Sequence changes in an antibody Fv against a SiaC family protein

The target was a SiaC family regulatory phosphoprotein domain-containing protein from Bacteroidota.

Target sequence: MSPTKNTPEILLNPEGIIRIRGRSIHENVIVFFAPVEDWITQYIINPASVTCVDMNLEYCNSASAKVLIHVLQKITYVSLKNKKFIFNWYYEDGDDDILERGEYFAAILDVPFNFIKIS

Starting Fv, with heavy (HC) and light (LC) chains each numbered sequentially: VH: EVQLQQSGTVLARPGASVKMSCEASGYNFDDSKIHWVKQRPGQGLEWIGAILPLVELASYIQKFKGKAKLTAVTSTTSVYMELSSLTNEDSAVYYCTLRVAIPRDSYWGQGTLVTVSA VL: EIVLTQSPVTLSVTPGDSVSLSCRASRDIGDRLHWFQQTSHESPRLLIKYATERVSGIPSRFSGSGSGTDFTLSINSVETEDFGMYFCQQHYQFPLTFGGGTKLEIK

Structure prediction before any mutation:
């Protein structure tokens, strides 16, 4: 899915590559993410050995945060099938708000994130 | 202060079901997973699963899929675990536990003793 | 799943002794290892979080060290209240897993 001013770019690869990049401030966030939720639900039935999720968000509103948490929580189910997941959270140097958002997601999901600074 | 209050001791027969509660206070109920842990007498601790109330999603270790069911009720800040088709292997103390984001401390309920006997 | 192996299974000591308890993970878990104490008839109590961070209110005689796969809980000058079970727990990935425990008992 290509990004718009209000919606992120989303890559969903069955080989275990998931990327979310851009801004998520769309008022109809549930509708926008519905295909992503459906894909993830099917993917986790027989996931790749390693699922790598790259998250590079410039901004994420509260409604998008809840939907993203729901998606990420489902991805964590791969570890219950003895598969691995890696959550990479990208933030720009000096962007404390994005870093804090990622730390909040990691705490709620109760899993480790890799926090990756971008110059 | 964060507190988890669990329901009382249960005596049950094989094949029955039991539903136990964990009432939470002192933190934002929606923002933390409630985990459930089993401890049989004289044995170690076994993770059963968890529920995230914010998105109402539960997950379980394979051994407990179909055995345990987790639900959350936001209005009473409570999580419930129902164990079905009880056997003597289910006799244990069951703990609910959570970890808050700040200061990343862990909190445990007092435990619910379940005894299954014929 | 990630297996945590604790040793020794039992450690018999006299109050005032200093001891070390080991926890070995089956894979690299970074610092996502926590230590719990469980005295008789009580729920587990968190002592050390993230391998080395002592929880507020825990006596300074408790300390944690290690990272990756090898972790140690140290108790300097054991007190009578310290006897009981000690568990390590990994919080790196689900399912969460615990070590089998080390029983610290009076000699």
């Amino acid at each position: 899915m290509s990004p718009t001013k209000n919606t992120p770019e989303i890559l969903l690869n069955p080989e275990g590559i998931i990327r979310i990049r851009g801004r998520s401030i769309h008022e109809n966030v549930i509708v926008f993410f519905a295909p992503v939720e459906d894909w993830i639900t099917q993917y986790i039935i027989n996931p790749a050995s390693v699922t790598c999720v790259d998250m590079n968000l410039e901004y994420c509103n509260s409604a998008s945060a809840k939907v993203l948490i729901h998606v990420l929580q489902k991805i964590t189910y791969v570890s219950l099938k003895n598969k691995k997941f890696i959550f990479n959270w990208y933030y720009e140097d000096g962007d404390d708000d994005i870093l804090e958002r990622g730390e909040y997601f990691a705490a709620i999901l109760d899993v480790p994130f890799n926090f990756i600074k971008i110059s | 202060e964060v507190q988890l209050q669990q329901s009382g001791t249960v005596l049950a027969r094989p094949g029955a079901s039991v539903k136990m509660s964990c009432e939470a206070s002192g933190y934002n109920f929606d923002d933390s997973k409630i985990h459930w842990v089993k401890q049989r007498p004289g044995q170690g601790l076994e993770w059963i699963g968890a529920i995230l109330p914010l998105v109402e999603l539960a997950s379980y270790i394979q051994k407990f899929k179909g055995k345990a069911k987790l639900t959350a009720v936001t209005s009473t800040t409570s999580v419930y675990m129902e164990l079905s088709s009880l056997t003597n292997e289910d006799s244990a103390v069951y703990y609910c536990t959570l970890r808050v984001a700040i200061p990343r401390d862990s909190y445990w309920g007092q435990g619910t003793l379940v005894t299954v006997s014929a | 799943e990630i297996v945590l192996t604790q040793s020794p299974v039992t450690l018999s000591v006299t109050p005032g002794d200093s001891v070390s308890l080991s926890c070995r993970a089956s894979r690299d878990i970074g610092d996502r290892l926590h230590w719990f104490q469980q005295t008789s008839h009580e729920s587990p109590r968190l002592l050390i979080k993230y391998a080395t961070e002592r929880v507020s209110g825990i006596p300074s005689r408790f300390s944690g060290s290690g990272s990756g796969t090898d972790f140690t809980l140290s108790i300097n000058s054991v007190e009578t209240e310290d006897f009981g079970m000690y568990f390590c727990q990994q919080h790196y990935q689900f399912p969460l897993t615990f070590g089998g425990g080390t029983k610290l008992e009076i000699k």

All structures and effects on binding described here came from computation, not experiment.

In trial 1, LC V55A gave a plausibly better binder in the model. This CDR-L2 position made no stable target contact as valine or alanine, and LC Tyr92 eased away from target Pro112, so the contacts did not explain the gain. The variant became the reference, the best design so far and the basis for comparison.

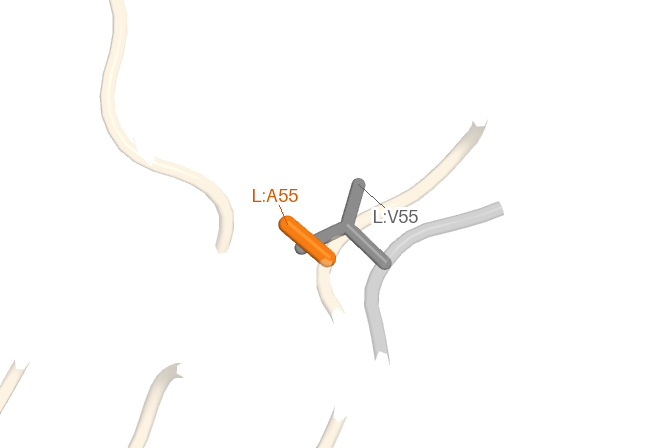
LC V55A, with no target residue near enough to draw; close-ups show old side chains in gray, new ones in orange and target residues in blue. Each close-up shows one of several predicted models, with close polar atoms joined by dashes; only those that persist from model to model count as bonds in the text.

For LC R32Y/Y92L in trial 2, the model returned essentially unaltered binding. Tyrosine at CDR-L1 position 32 lay against target Pro112 as arginine had, while CDR-L3 position 92 only grazed that proline before and after. The reference was retained.

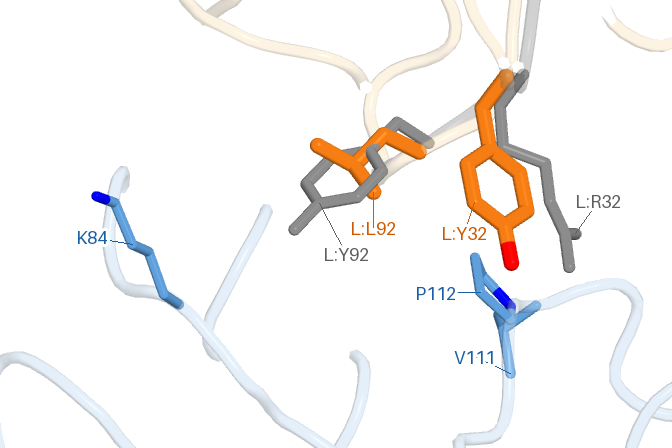
LC R32Y/Y92L with target Lys84, Val111 and Pro112.

Following HC R99K in trial 3, predicted affinity decreased sharply. HC Arg99 in CDR-H3 had formed a salt bridge with target Asp110, and the lysine variant could not be placed reliably. Since lysine keeps the charge, arginine's reach or hydrogen-bonding geometry probably mattered. The change was dropped.

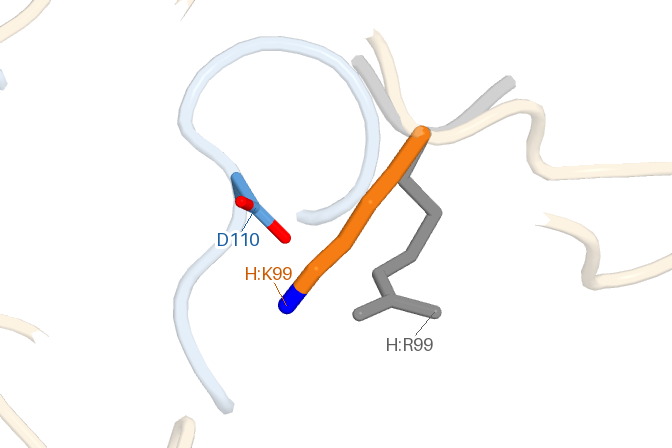
HC R99K with target Asp110.

For HC L57S in trial 4, the model expected binding to fall. The CDR-H2 leucine had rested against His70, Gln73 and Lys74 on a target helix, whereas serine hydrogen-bonded to target Gln73 and Tyr77. These bonds, and new LC contacts with target Ser79 and Pro112, apparently did not repay the lost nonpolar packing. Leucine was kept.

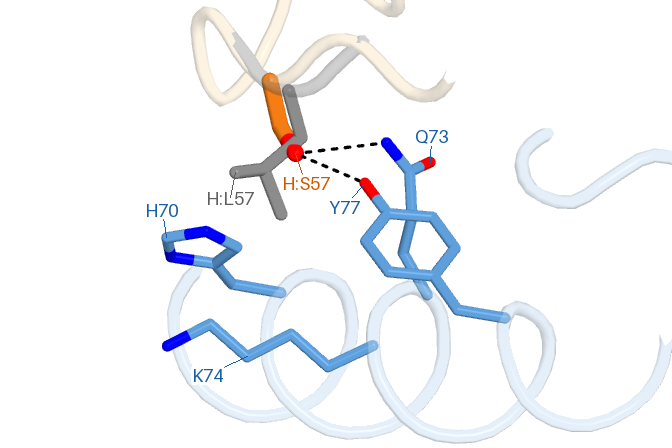
HC L57S with target His70, Gln73, Lys74 and Tyr77.

With HC V55A in trial 5, the modelled association seemed to deteriorate greatly. The CDR-H2 valine had contacted target His70, and the variant yielded no dependable binding geometry. Alanine may have been too small to fill the space against the helix, and it was not adopted.

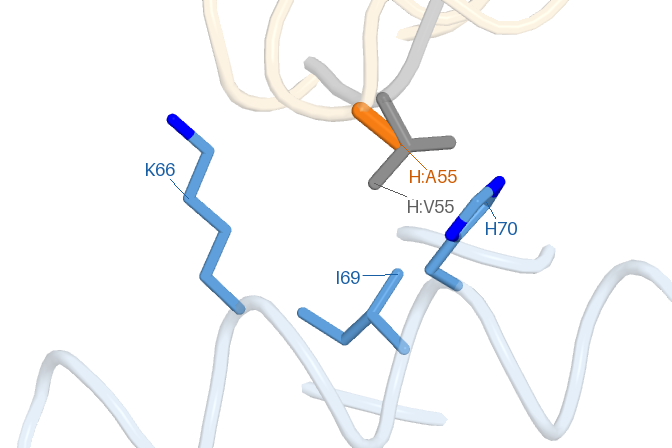
HC V55A with target Lys66, Ile69 and His70.

With HC D31A/LC F94L in trial 6, the Fv was predicted to bind better. In CDR-H1, alanine gave up the aspartate's hydrogen bond to target Tyr104 and most of its contact with Ile108. In CDR-L3, leucine kept the backbone hydrogen bond to target Ser79 and the packing against Leu80, but exchanged Val111 for Tyr77.

Elsewhere, LC Arg32 gained a salt bridge to target Asp110, a hydrogen bond to its backbone and contact with Val111, while HC Lys33, His35 and Ala58 lost hydrogen bonds to the target. The closer engagement of LC Arg32 may have outweighed these losses, although neither change could be credited alone. Both entered the reference.

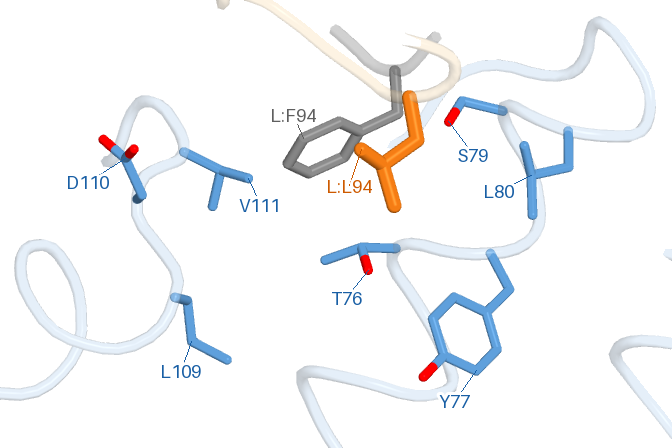
LC F94L with nearby target residues, including Tyr77, Ser79, Leu80 and Val111.

For LC R32Y in trial 7, the model indicated impaired binding. Tyrosine retained contact with target Pro112 but lost the arginine's interactions with Asp110 and Val111. The HC hydrogen bonds lost in trial 6 returned, while some packing against target Gln73, Tyr77 and Ser79 disappeared. Arginine was kept, and it probably mattered more than in trial 2 because it now did more than touch the proline.

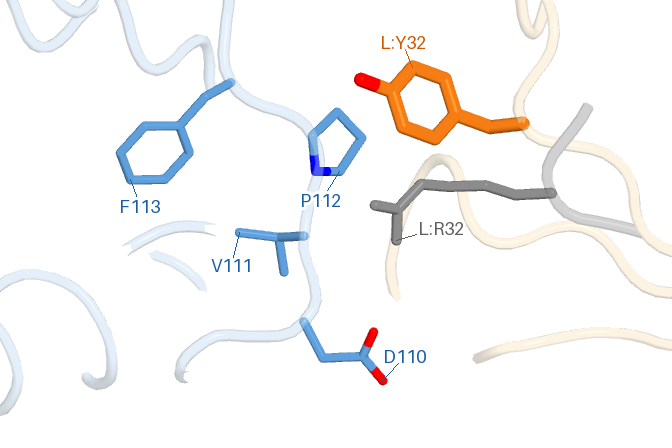
LC R32Y with target Asp110, Val111, Pro112 and Phe113.

Following HC E56D/A101L in trial 8, predicted affinity increased. CDR-H2 position 56 had no persistent target contact in either form. In CDR-H3, Ala101 had only brushed target Ala107, whereas leucine packed against both Ala107 and Ile108. Nearby HC Arg104 also came to lie against target Ala107, hydrogen-bonded to its backbone and formed a salt bridge with Asp110. Better coverage of this nonpolar patch was the likelier cause, though A101L was not tested alone. Both changes were carried into the reference.

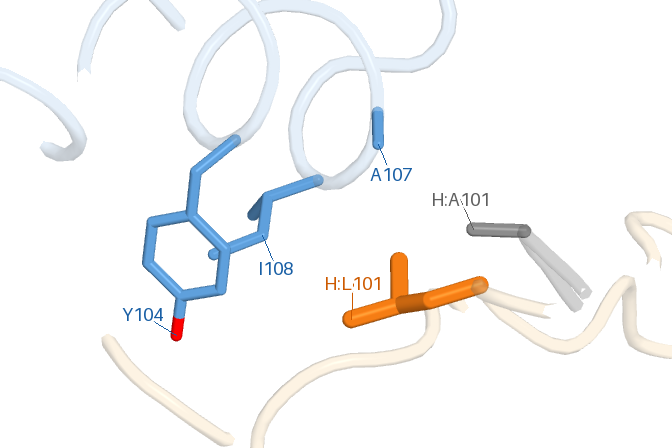
HC A101L with target Tyr104, Ala107 and Ile108.

For LC R32Y on this new reference, in trial 9, the model expected binding to fall steeply. Here arginine hydrogen-bonded to the backbone of target Val111 and lay against Val111 and Pro112, while tyrosine kept only the proline contact. The rigid ring presumably could not reach the backbone as the flexible arginine did. The reference stood.

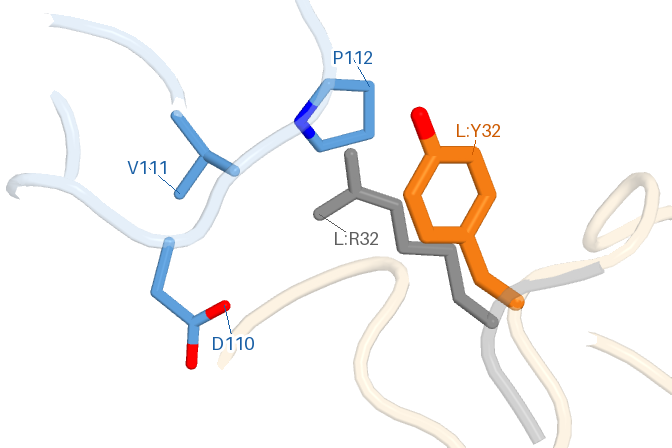
LC R32Y with target Asp110, Val111 and Pro112.

With HC D105E/LC R32Y in trial 10, the computed association seemed to deteriorate markedly. Neither acid at CDR-H3 position 105 engaged the target steadily, and tyrosine again lost the interactions with target Val111. HC Leu101 and Arg104 also released target Ile108 and Ala107, respectively, although HC His35 and Ala58 regained hydrogen bonds. Given trial 9, R32Y could account for the decline, leaving the effect of D105E unclear. Neither was kept.

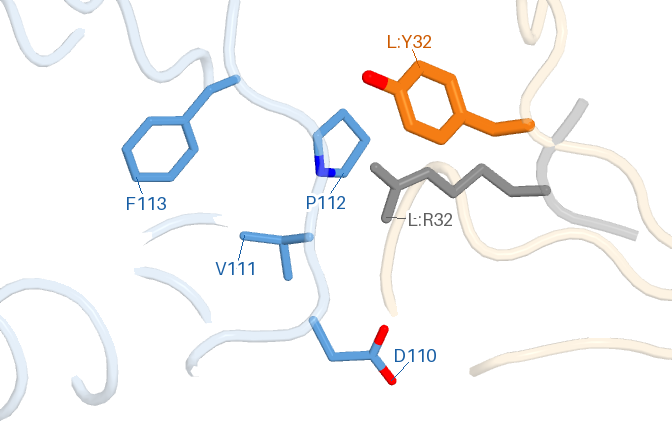
LC R32Y beside target residues Asp110 to Phe113.

With HC L52S/L57I in trial 11, the Fv was predicted to bind much worse. In CDR-H2, Leu52 had bridged target Gln73 and Ile108, but serine scarcely reached Gln73. HC Ile57 preserved the leucine's contacts and added target Tyr77. Elsewhere, HC Leu54 lost target Ile108, and HC Arg104 lost target Ala107. Reduced nonpolar bulk at position 52 seemed the more probable cause, but the changes were not separated, and both were discarded.

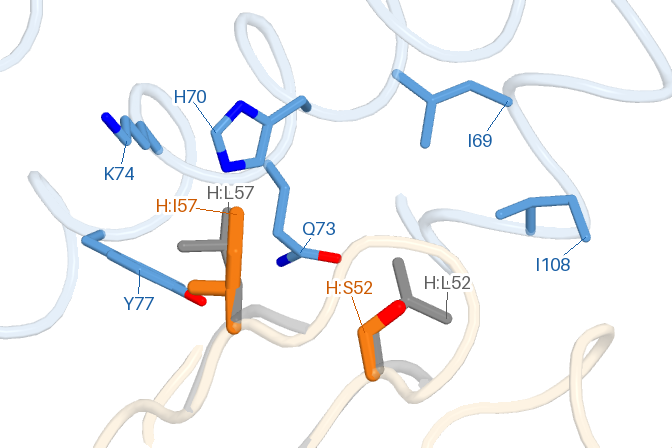
HC L52S/L57I with target Ile69, His70, Gln73, Lys74, Tyr77 and Ile108.

For HC I102L/LC Q93E in trial 12, the model gave about the same binding. CDR-H3 position 102 formed no lasting target contact with either side chain, and glutamate in CDR-L3 lay against target Ser79 as glutamine had. The reference was unchanged.

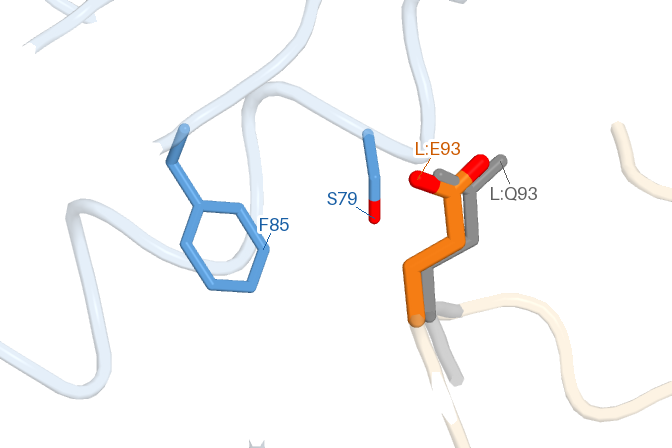
LC Q93E with target Ser79 and Phe85.

Following HC S59Y/R99K in trial 13, predicted affinity decreased greatly. HC Ser59 in CDR-H2 had touched target Tyr77, and HC Arg99 had paired with target Asp110, but no reliable complex emerged for the variant. R99K alone had behaved similarly, so the effect of the bulkier tyrosine could not be judged. Both changes were dropped.

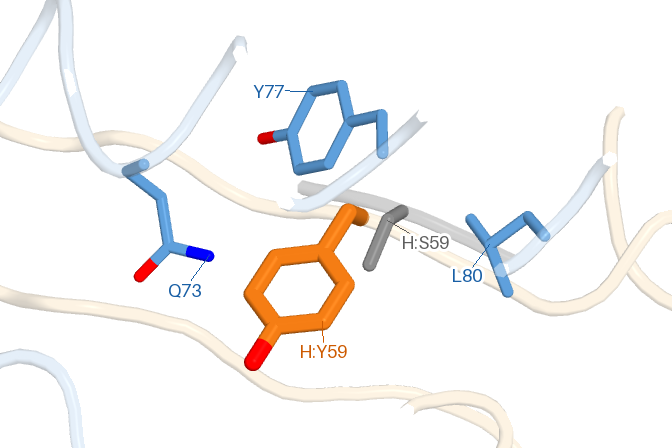
HC S59Y with target Gln73, Tyr77 and Leu80.

For LC R32F/Y92F in trial 14, the model expected binding to fall substantially. Both phenylalanines contacted target Pro112, but the arginine's hydrogen bond and packing with Val111 were gone. HC Leu101 also lost target Ile108, and HC Arg104 lost its polar bonds to target Ala107 and Asp110. The resemblance to trials 9 and 10 pointed to position 32, though Y92F was not isolated. The reference was retained.

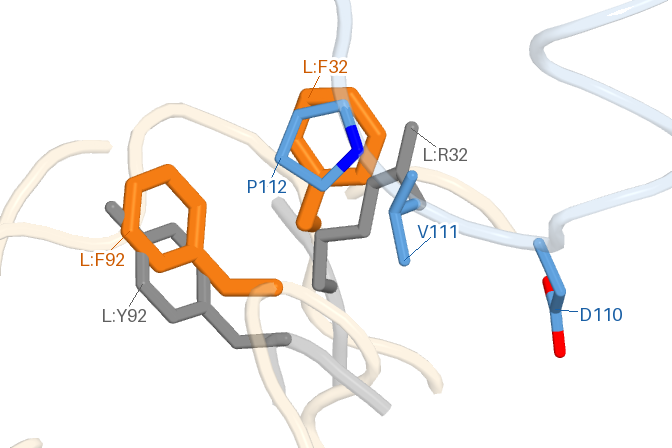
LC R32F/Y92F with target Asp110, Val111 and Pro112.

The best design was that of trial 8, carrying HC D31A/E56D/A101L and LC V55A/F94L. It was predicted to bind far better than the starting Fv, with a confidently modelled interface.

Final sequence: VH: EVQLQQSGTVLARPGASVKMSCEASGYNFDASKIHWVKQRPGQGLEWIGAILPLVDLASYIQKFKGKAKLTAVTSTTSVYMELSSLTNEDSAVYYCTLRVLIPRDSYWGQGTLVTVSA VL: EIVLTQSPVTLSVTPGDSVSLSCRASRDIGDRLHWFQQTSHESPRLLIKYATERASGIPSRFSGSGSGTDFTLSINSVETEDFGMYFCQQHYQLPLTFGGGTKLEIK

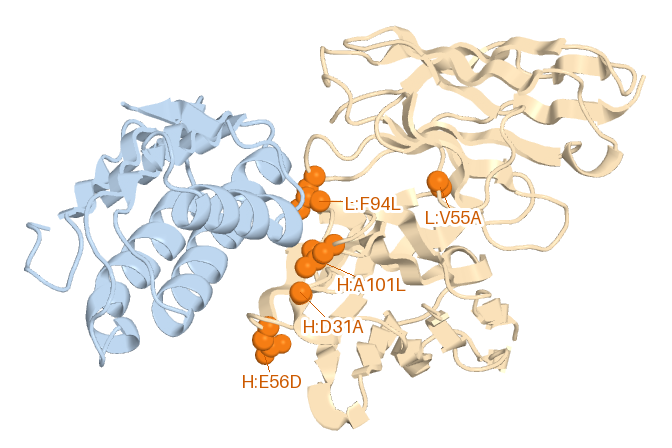
The final complex, with the target in pale blue, the Fv in pale orange and side chains that differ from the start as orange spheres.

Overall, the predictions favored nonpolar side chains against the target's helices: HC Leu52, Val55 and Leu57 along target Ile69 to Lys74, HC Leu101 on target Ala107 and Ile108, and LC Leu94 on target Tyr77 and Leu80. Support for HC Leu52, HC Leu101 and LC Leu94 came only from paired changes. At the target's Asp110 to Pro112 loop, they favored arginine, with HC Arg99 pairing with Asp110 alongside the untested HC Arg104, and LC Arg32 bonding to the backbone. They disfavored lysine at HC 99, smaller side chains at HC 55, 57 and probably 52, and aromatic rings at LC 32 once its arginine had formed polar bonds with the loop.